# A minibinder against an archaeal HNH domain-containing protein

The starting design is a 71-residue helical minibinder set against an HNH domain-containing protein from Candidatus Bathyarchaeota, of which the sequence here may be one domain. Every structure and outcome below is computed; none comes from an assay.

Target sequence: MSQFPEEVVKQAFLRANARCQCEREGHAHSTFTCFKQIIWENRGNSTERSGWEAHYMVSPEEGGKPTVENCEILCWDCYTKKVQSQ

Starting design: QPNVDFSEAQMDELLRLMREIVEAAKAEGVSLSELFNGDPPKNPAVARAYYRFRRAHPEAVAEQLALQAAQ

Computed backbone of the complex, before any changes:
Amino acid sequence: MSQFPEEVVKQAFLRANARCQCEREGHAHSTFTCFKQIIWENRGNSTERSGWEAHYMVSPEEGGKPTVENCEILCWDCYTKKVQSQ
Amino acid sequence: QPNVDFSEAQMDELLRLMREIVEAAKAEGVSLSELFNGDPPKNPAVARAYYRFRRAHPEAVAEQLALQAAQ
């Protein structure tokens, strides 16, 4: 299972304006896009509200590439809900 | 604006500025869990670091102005 290159994650994180990009229904956010502010140094930190992870929009198993366009930045709450619902 | 890739130097500077926000919050005893709850930080030192980051990210500034104008 390949990881995104760090340079790809940096690009995606900053393109997302350091905010969660989730547009999924049924999460804690009431807005169409979550927009929760996240902090770069808290990647993978499940104990901070600013914790987040990089997520494949299209999984590698489905042919997804480790590119900026396929890298979704999710706050930890949204990331865990996406992973758990799979 | 189209999605514009940041140069390595731009990425390093933006991430450094974000680290300064975190460091200022720690120095001032401000909870990280409250830094970004939709409002700018109230603590002056933390607010200065926050606005340095926001000003360095032009897309973020344009987005903020557009949201304010829509209200």

The binder's first helix lays M11, L14, L15, M18 and V22 across a largely hydrophobic patch built around target F13, L14, I39 and W40. Just ahead of that helix, binder F6 rests on target Q11, L14 and R15. Salt bridges line the rim, joining binder D5, D12 and R19 to target R15, K10 and E41, respectively. The second helix meets target loop residues Q37, I39 and R49, while H57 in the third hydrogen-bonds to the backbone of target L14.

Each mutant is made from, and compared with, the best design so far, called the baseline. All substitutions are in the binder.

## D12V+L15A+R54K

Binder D12 pairs with target K10, L15 lies against target K10, F13 and W40, and R54 sits near the like-charged target R19. All told, this mutant is predicted to bind the target more weakly. It cannot be placed reliably on the target. Losing a salt bridge and shrinking a central leucine are both plausible costs, though their effects cannot be separated.

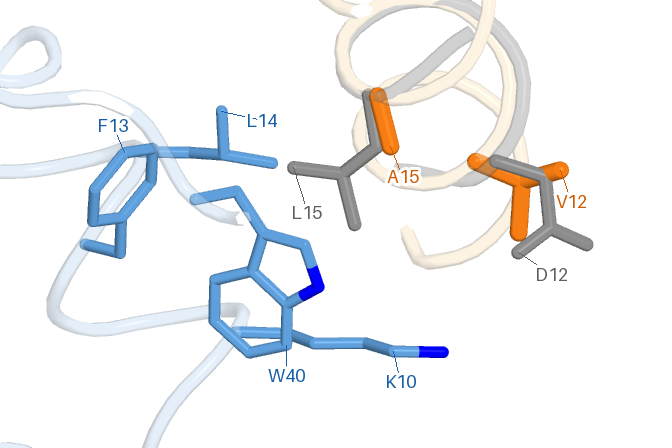
L15A and D12V laid onto the earlier pose, with old side chains gray, new ones orange and target K10, F13, L14 and W40 blue. Throughout, dashed lines are the polar contacts of just the one model drawn; a bond that most other predictions lack is treated as absent in the text.

## N3Y+M11Y

Binder N3, in the opening loop, grazes target R15, while M11 nestles among target K10, Q11 and L14. N3Y+M11Y is a predicted loss for binding. No dependable bound arrangement emerges. This design may rely on the fit of its methionine, but the tyrosine at position 3 could also be responsible.

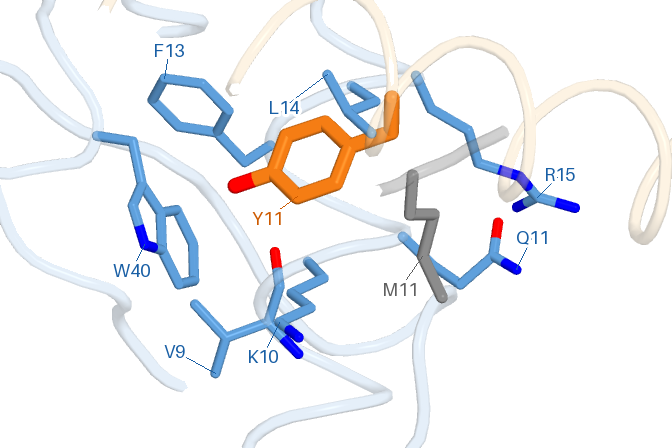
M11Y laid onto the earlier pose, near target K10, Q11, F13, L14 and W40.

## M11K

Binder M11, the first-helix contact with target K10, Q11 and L14, now changes alone. Binding-wise, the M11K mutant is impaired in the model. Its placement is uncertain, so there are no new contacts to read. In this background, the uncharged methionine seems to help seat the helix against target L14.

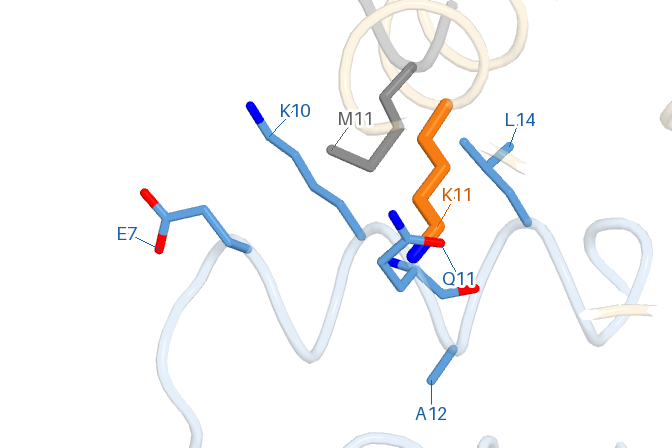
M11K superimposed on the earlier pose, beside target E7, K10, Q11 and L14.

## M11R+F36L+A60V

Along with M11, this mutant replaces binder F36, which covers target Q37 and I39, and A60, which lightly touches target N17. The prediction is a binder likely looser than the baseline. The model settles on no trustworthy pose. Removing M11 is a reasonable suspect given the previous mutant, although nothing here isolates it.

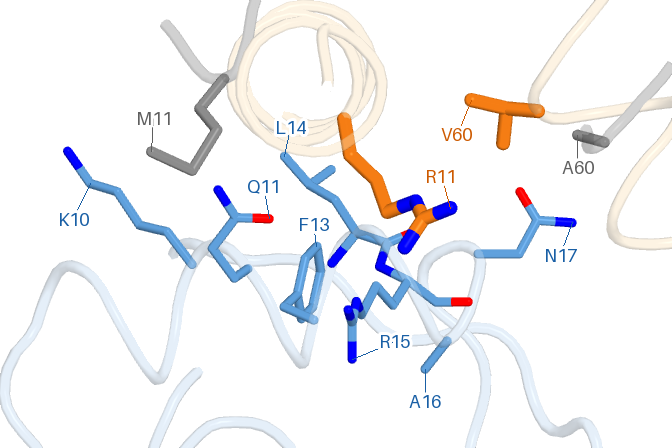
M11R and A60V laid onto the earlier pose, with target residues including K10, Q11, L14 and N17.

## M11D

A short, acidic aspartate replaces binder M11 beside target K10, Q11 and L14. With M11D, computed binding comes out weaker than for the baseline. The pose is again unresolved. Aspartate offers little nonpolar surface and may be repelled by nearby target E7. The starting design remains the baseline.

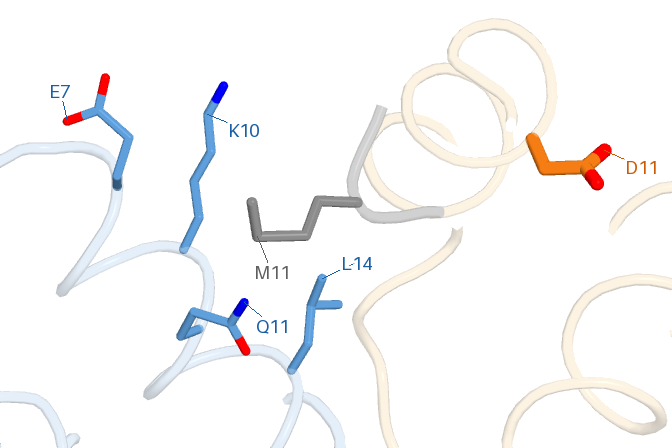
M11D superimposed on the earlier pose, with target E7, K10, Q11 and L14.

## M18Q+F36L

Binder M18 presses on target F13, I39 and W40, and F36 on target Q37 and I39. The model says M18Q+F36L strengthens the interface, and the pair becomes the baseline.

Q18 stays against target F13 and adds hydrogen bonds to the backbone of target I38 and W40. L36 retains target Q37. Elsewhere, binder N37 loses its hydrogen bond to target R49, and binder R54 no longer crowds target R19. An amide can satisfy exposed loop backbone groups as methionine cannot, which may explain the gain, though neither substitution is tested alone.

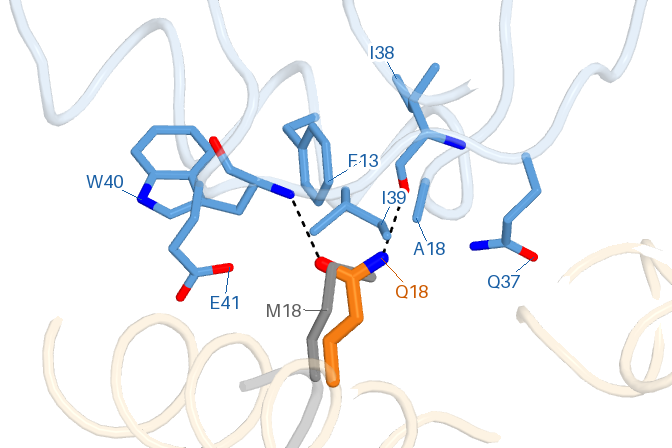
M18Q with target F13, A18 and the stretch from Q37 to E41.

## P58E

Binder P58 lies in the third helix and makes no lasting contact with the target. All told, the P58E mutant is predicted to bind far more strongly, and it is carried forward.

E58 makes no steady contact either. Instead, binder Q1 now leans on target R15 and hydrogen-bonds to target Q21 and the backbone of target A16, while the bridge from binder D12 to target K10 disappears. Proline lacks the backbone NH that helices use for hydrogen bonding, so replacing it may settle the fold next to binder H57. The contacts alone do not clearly account for so large a gain.

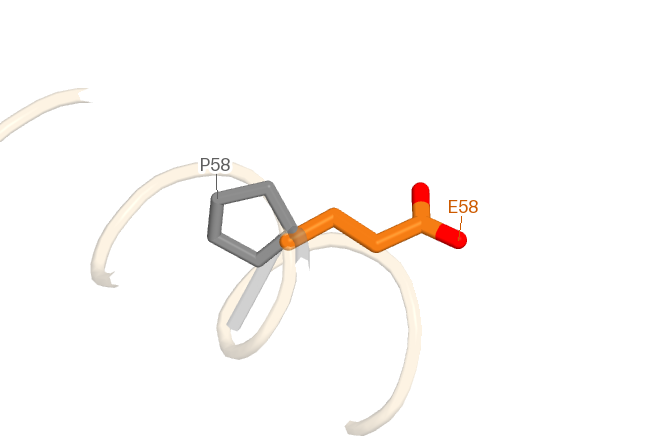
P58E, with no target residue close enough to be drawn.

## M11K+L35A+E59R

Binder M11 still sits among target K10, Q11 and L14; L35 skims target Q37, and E59 has no steady target partner. M11K+L35A+E59R is a predicted gain for binding, and all three substitutions enter the baseline.

K11 keeps methionine's neighbours and adds a salt bridge to target E7, as suits a long hydrocarbon stem with a positive tip. A35 and R59 make no stable target contact, but binder L36 now reaches target I39. Since M11K alone fares worse in the starting design, its effect apparently depends on the accompanying or earlier substitutions.

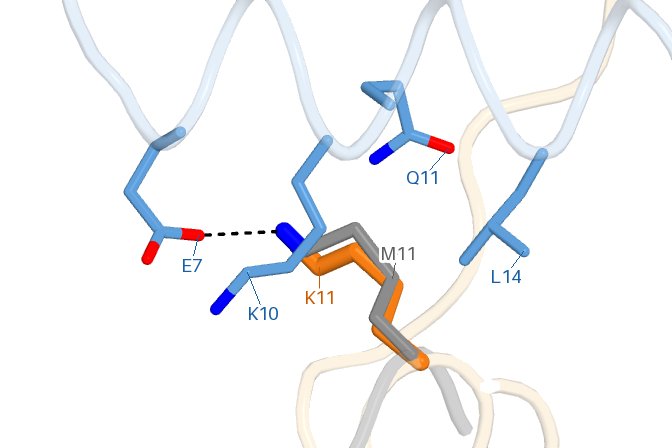
M11K with target E7, K10, Q11 and L14.

## D5K

Binder D5, in the opening loop, rests on target Q11 and forms a salt bridge with target R15. Binding-wise, the D5K mutant is essentially unchanged in the model, so the baseline stays. K5 only brushes target Q11, and the backbone hydrogen bond of binder V4 shifts from target R15 to Q11. The bridge appears dispensable, perhaps because the loop can readjust.

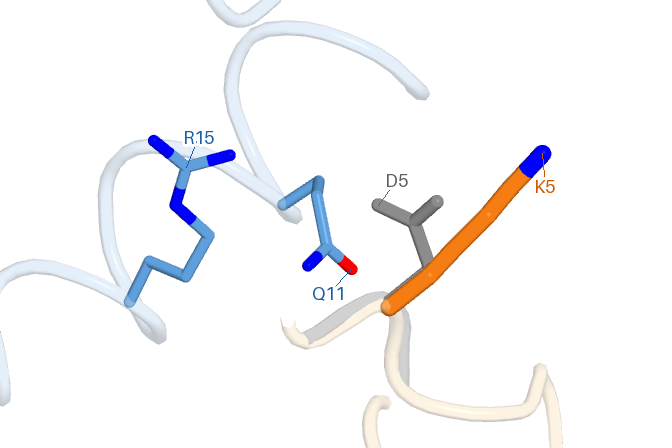
D5K with target Q11 and R15.

## N3R+E8K+R19K

Binder N3 grazes target R15, E8 lies near the similarly acidic target E7, and binder R19 bridges to target E41. The prediction is a binder likely on par with the baseline, which is retained. K8 removes one like-charge pairing, but R3 creates another with target R15, and K19 hardly reaches target E41. Binder F53 gains contact with target L14. These changes may cancel, or each may simply matter little.

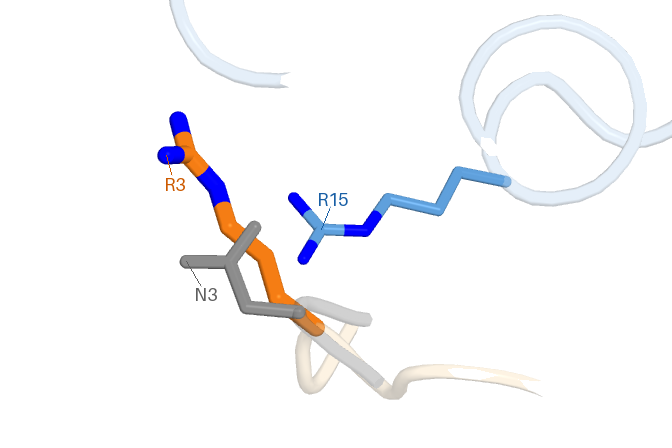
N3R with target R15.

## D5N+K11W

Two salt-bridging residues change: binder D5, paired with target R15, and K11, paired with target E7. With D5N+K11W, predicted binding comes out about equal to the baseline, and neither is kept. N5 hydrogen-bonds to target R15, while W11 spreads over target K10, F13, L14 and W40. Broader nonpolar contact may offset the lost charge pairs, and this background evidently has room for a large ring at position 11.

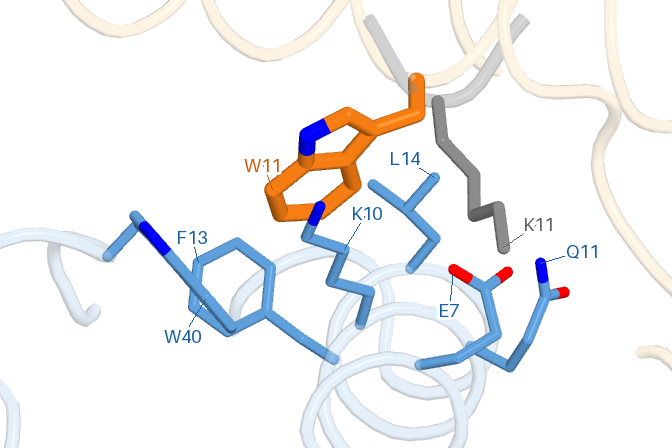
K11W with target E7, K10, Q11, F13, L14 and W40.

## F6Q

Binder F6 lies against target Q11 and L14, and its backbone hydrogen-bonds to that same Q11. The model says F6Q greatly weakens the interface, so F6 stays.

Q6 keeps only a glancing contact with target L14, and binder V4 loses its backbone hydrogen bond to target R15. A restored bridge from binder D12 to target K10 does not make up the difference. The phenyl ring probably both shields the target leucine from water and holds the opening loop in place, jobs poorly suited to a flexible, polar glutamine.

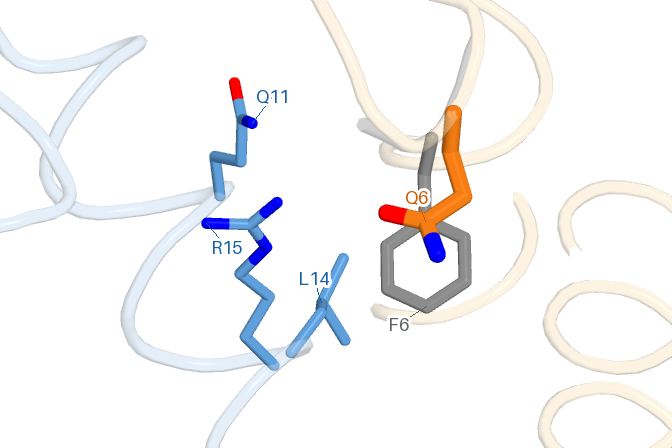
F6Q with target Q11, L14 and R15.

## G38N

Binder G38, in the loop after the second helix, makes a backbone hydrogen bond to target Q37. All told, the G38N mutant is predicted to bind about as well as the baseline, and it is not adopted. N38 loses that bond and just grazes target Q37, which suggests that this peripheral bond contributes little.

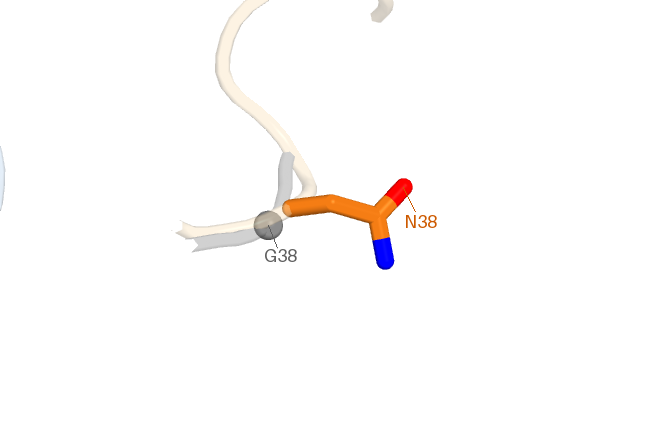
G38N, with no target residue near enough to be shown.

## K11R+R19H+G38S

Binder K11 and R19 form salt bridges with target E7 and E41, respectively, and G38 bonds to target Q37. K11R+R19H+G38S is binding-neutral in the prediction, leaving the baseline in place. R11 reproduces the lysine's contacts, H19 hydrogen-bonds to target E41, and S38 preserves the backbone bond. Each replacement seems to do enough of its predecessor's job.

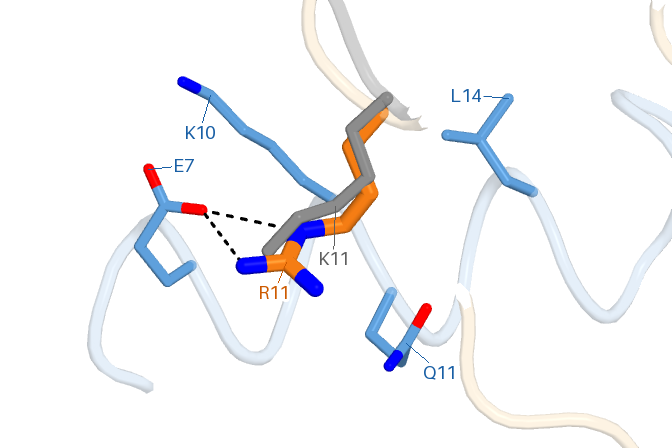
K11R with target E7, K10, Q11 and L14.

## Q18N+N37K+V46I

Binder Q18 bonds to the backbone of target I38 and W40, N37 skims target R49, and V46 has no steady target contact. Binding-wise, this mutant is computed to be about unchanged, and it is set aside. N18 preserves the backbone bonds despite its shorter reach, suggesting that the amide matters more than the exact length. K37 settles against target R49, and binder S33 gains hydrogen bonds to target E48 and the R49 backbone, without evident net benefit.

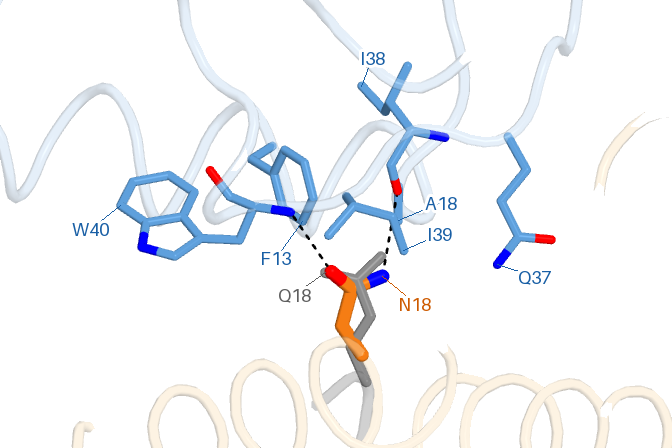
Q18N with target F13, A18 and Q37 through W40.

## E8A+K11R

Binder E8 and K11 both lie near target E7, the first as a like charge and the second as a salt-bridge partner. The model gives a binder likely level with the baseline, so neither substitution is kept. A8 has no steady target contact, while R11 keeps the bridge and its place against target K10, Q11 and L14. Any repulsion from E8 is probably mild.

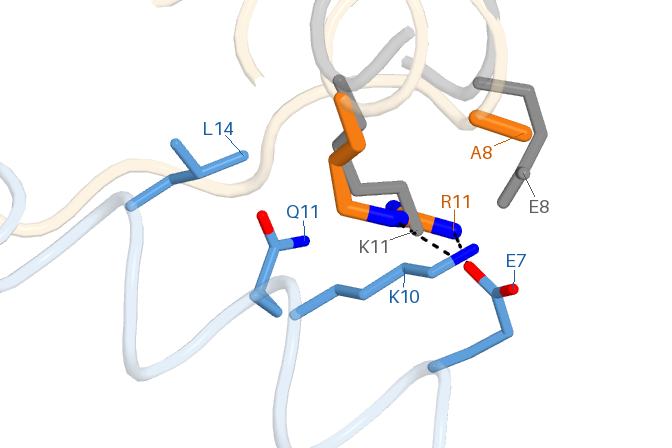
K11R and E8A with target E7, K10, Q11 and L14.

## S33K

Binder S33, in the second helix, makes only slight contact with target R49. With S33K, predicted binding comes out roughly equal to the baseline, which stands. K33 lies along target R49, while binder R19 loses its close packing with target E41. Extra contact between two positive side chains may bring little net reward.

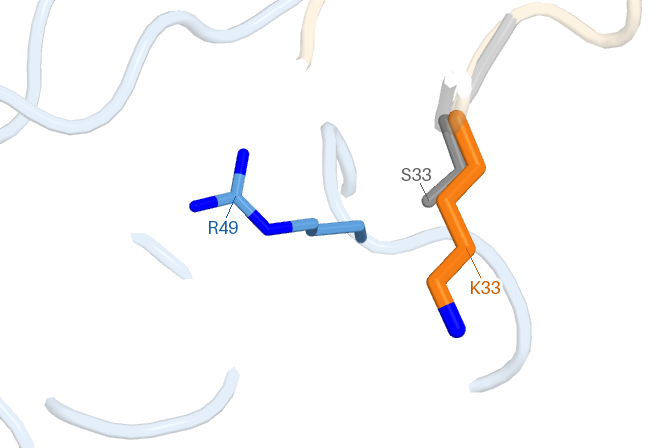
S33K with target R49.

## E8Q+Q18N

Binder E8 neighbours target E7, and Q18 bonds to the backbone of target I38 and W40. The model says E8Q+Q18N leaves the interface about as strong, and the baseline holds. Q8 removes the like-charge pairing. N18 still touches target F13 and I39 but bonds only to the W40 backbone, while binder F53 gains contact with target L14 and N17. The shorter amide again seems adequate, although the other changes could mask a small cost.

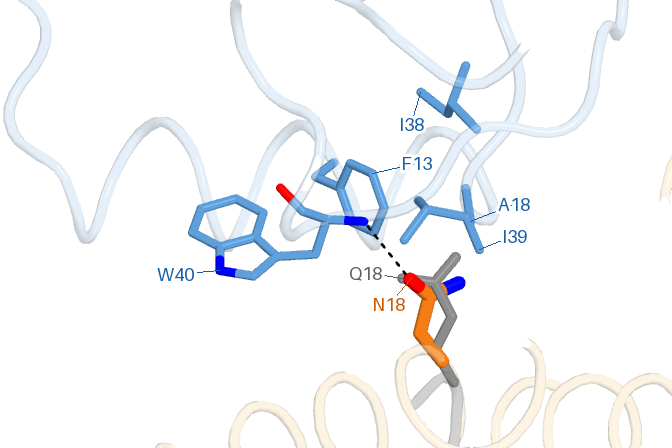
Q18N with target F13, A18, I38, I39 and W40.

## M11K+M18Q+L35A+F36L+P58E+E59R

The best design overall carries these six substitutions. Its interface is modelled with confidence, and it is predicted to bind far more strongly than the starting design.

Final design: QPNVDFSEAQKDELLRLQREIVEAAKAEGVSLSEALNGDPPKNPAVARAYYRFRRAHERAVAEQLALQAAQ

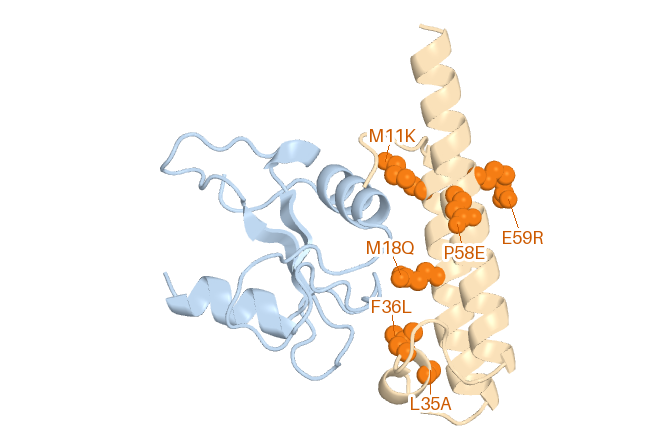
The whole final complex, with the target pale blue, the binder pale orange and side chains that differ from the start as orange spheres.

## What this target wants from a binder

The predictions favor nonpolar cover for target F13, L14, I39 and W40. The ring of binder F6 has the clearest support. Binder L14, L15, V22 and L36 complete that cover, though none is tested alone. At position 18, the favored designs carry an amide, glutamine or asparagine, that bonds to the target's loop backbone.

Position 11 suits a long side chain able to lie against target K10 and L14, but context matters. Lysine, arginine and tryptophan are all accommodated in later backgrounds, whereas every mutant that removes M11 from the starting design fares worse. In the third helix, binder Y50, F53 and H57 meet target R19, A18 and N17, and glutamate is strongly favored over proline at position 58 despite making no steady contact.

The predictions argue against a polar replacement for F6, aspartate at position 11 and, less certainly, trimming L15. Changes at binder rim positions 5, 8, 19, 33, 37 and 38 make little computed difference, so hydrophobic cover, hydrogen bonds to the target's loop backbone and a well-formed third helix appear to come first.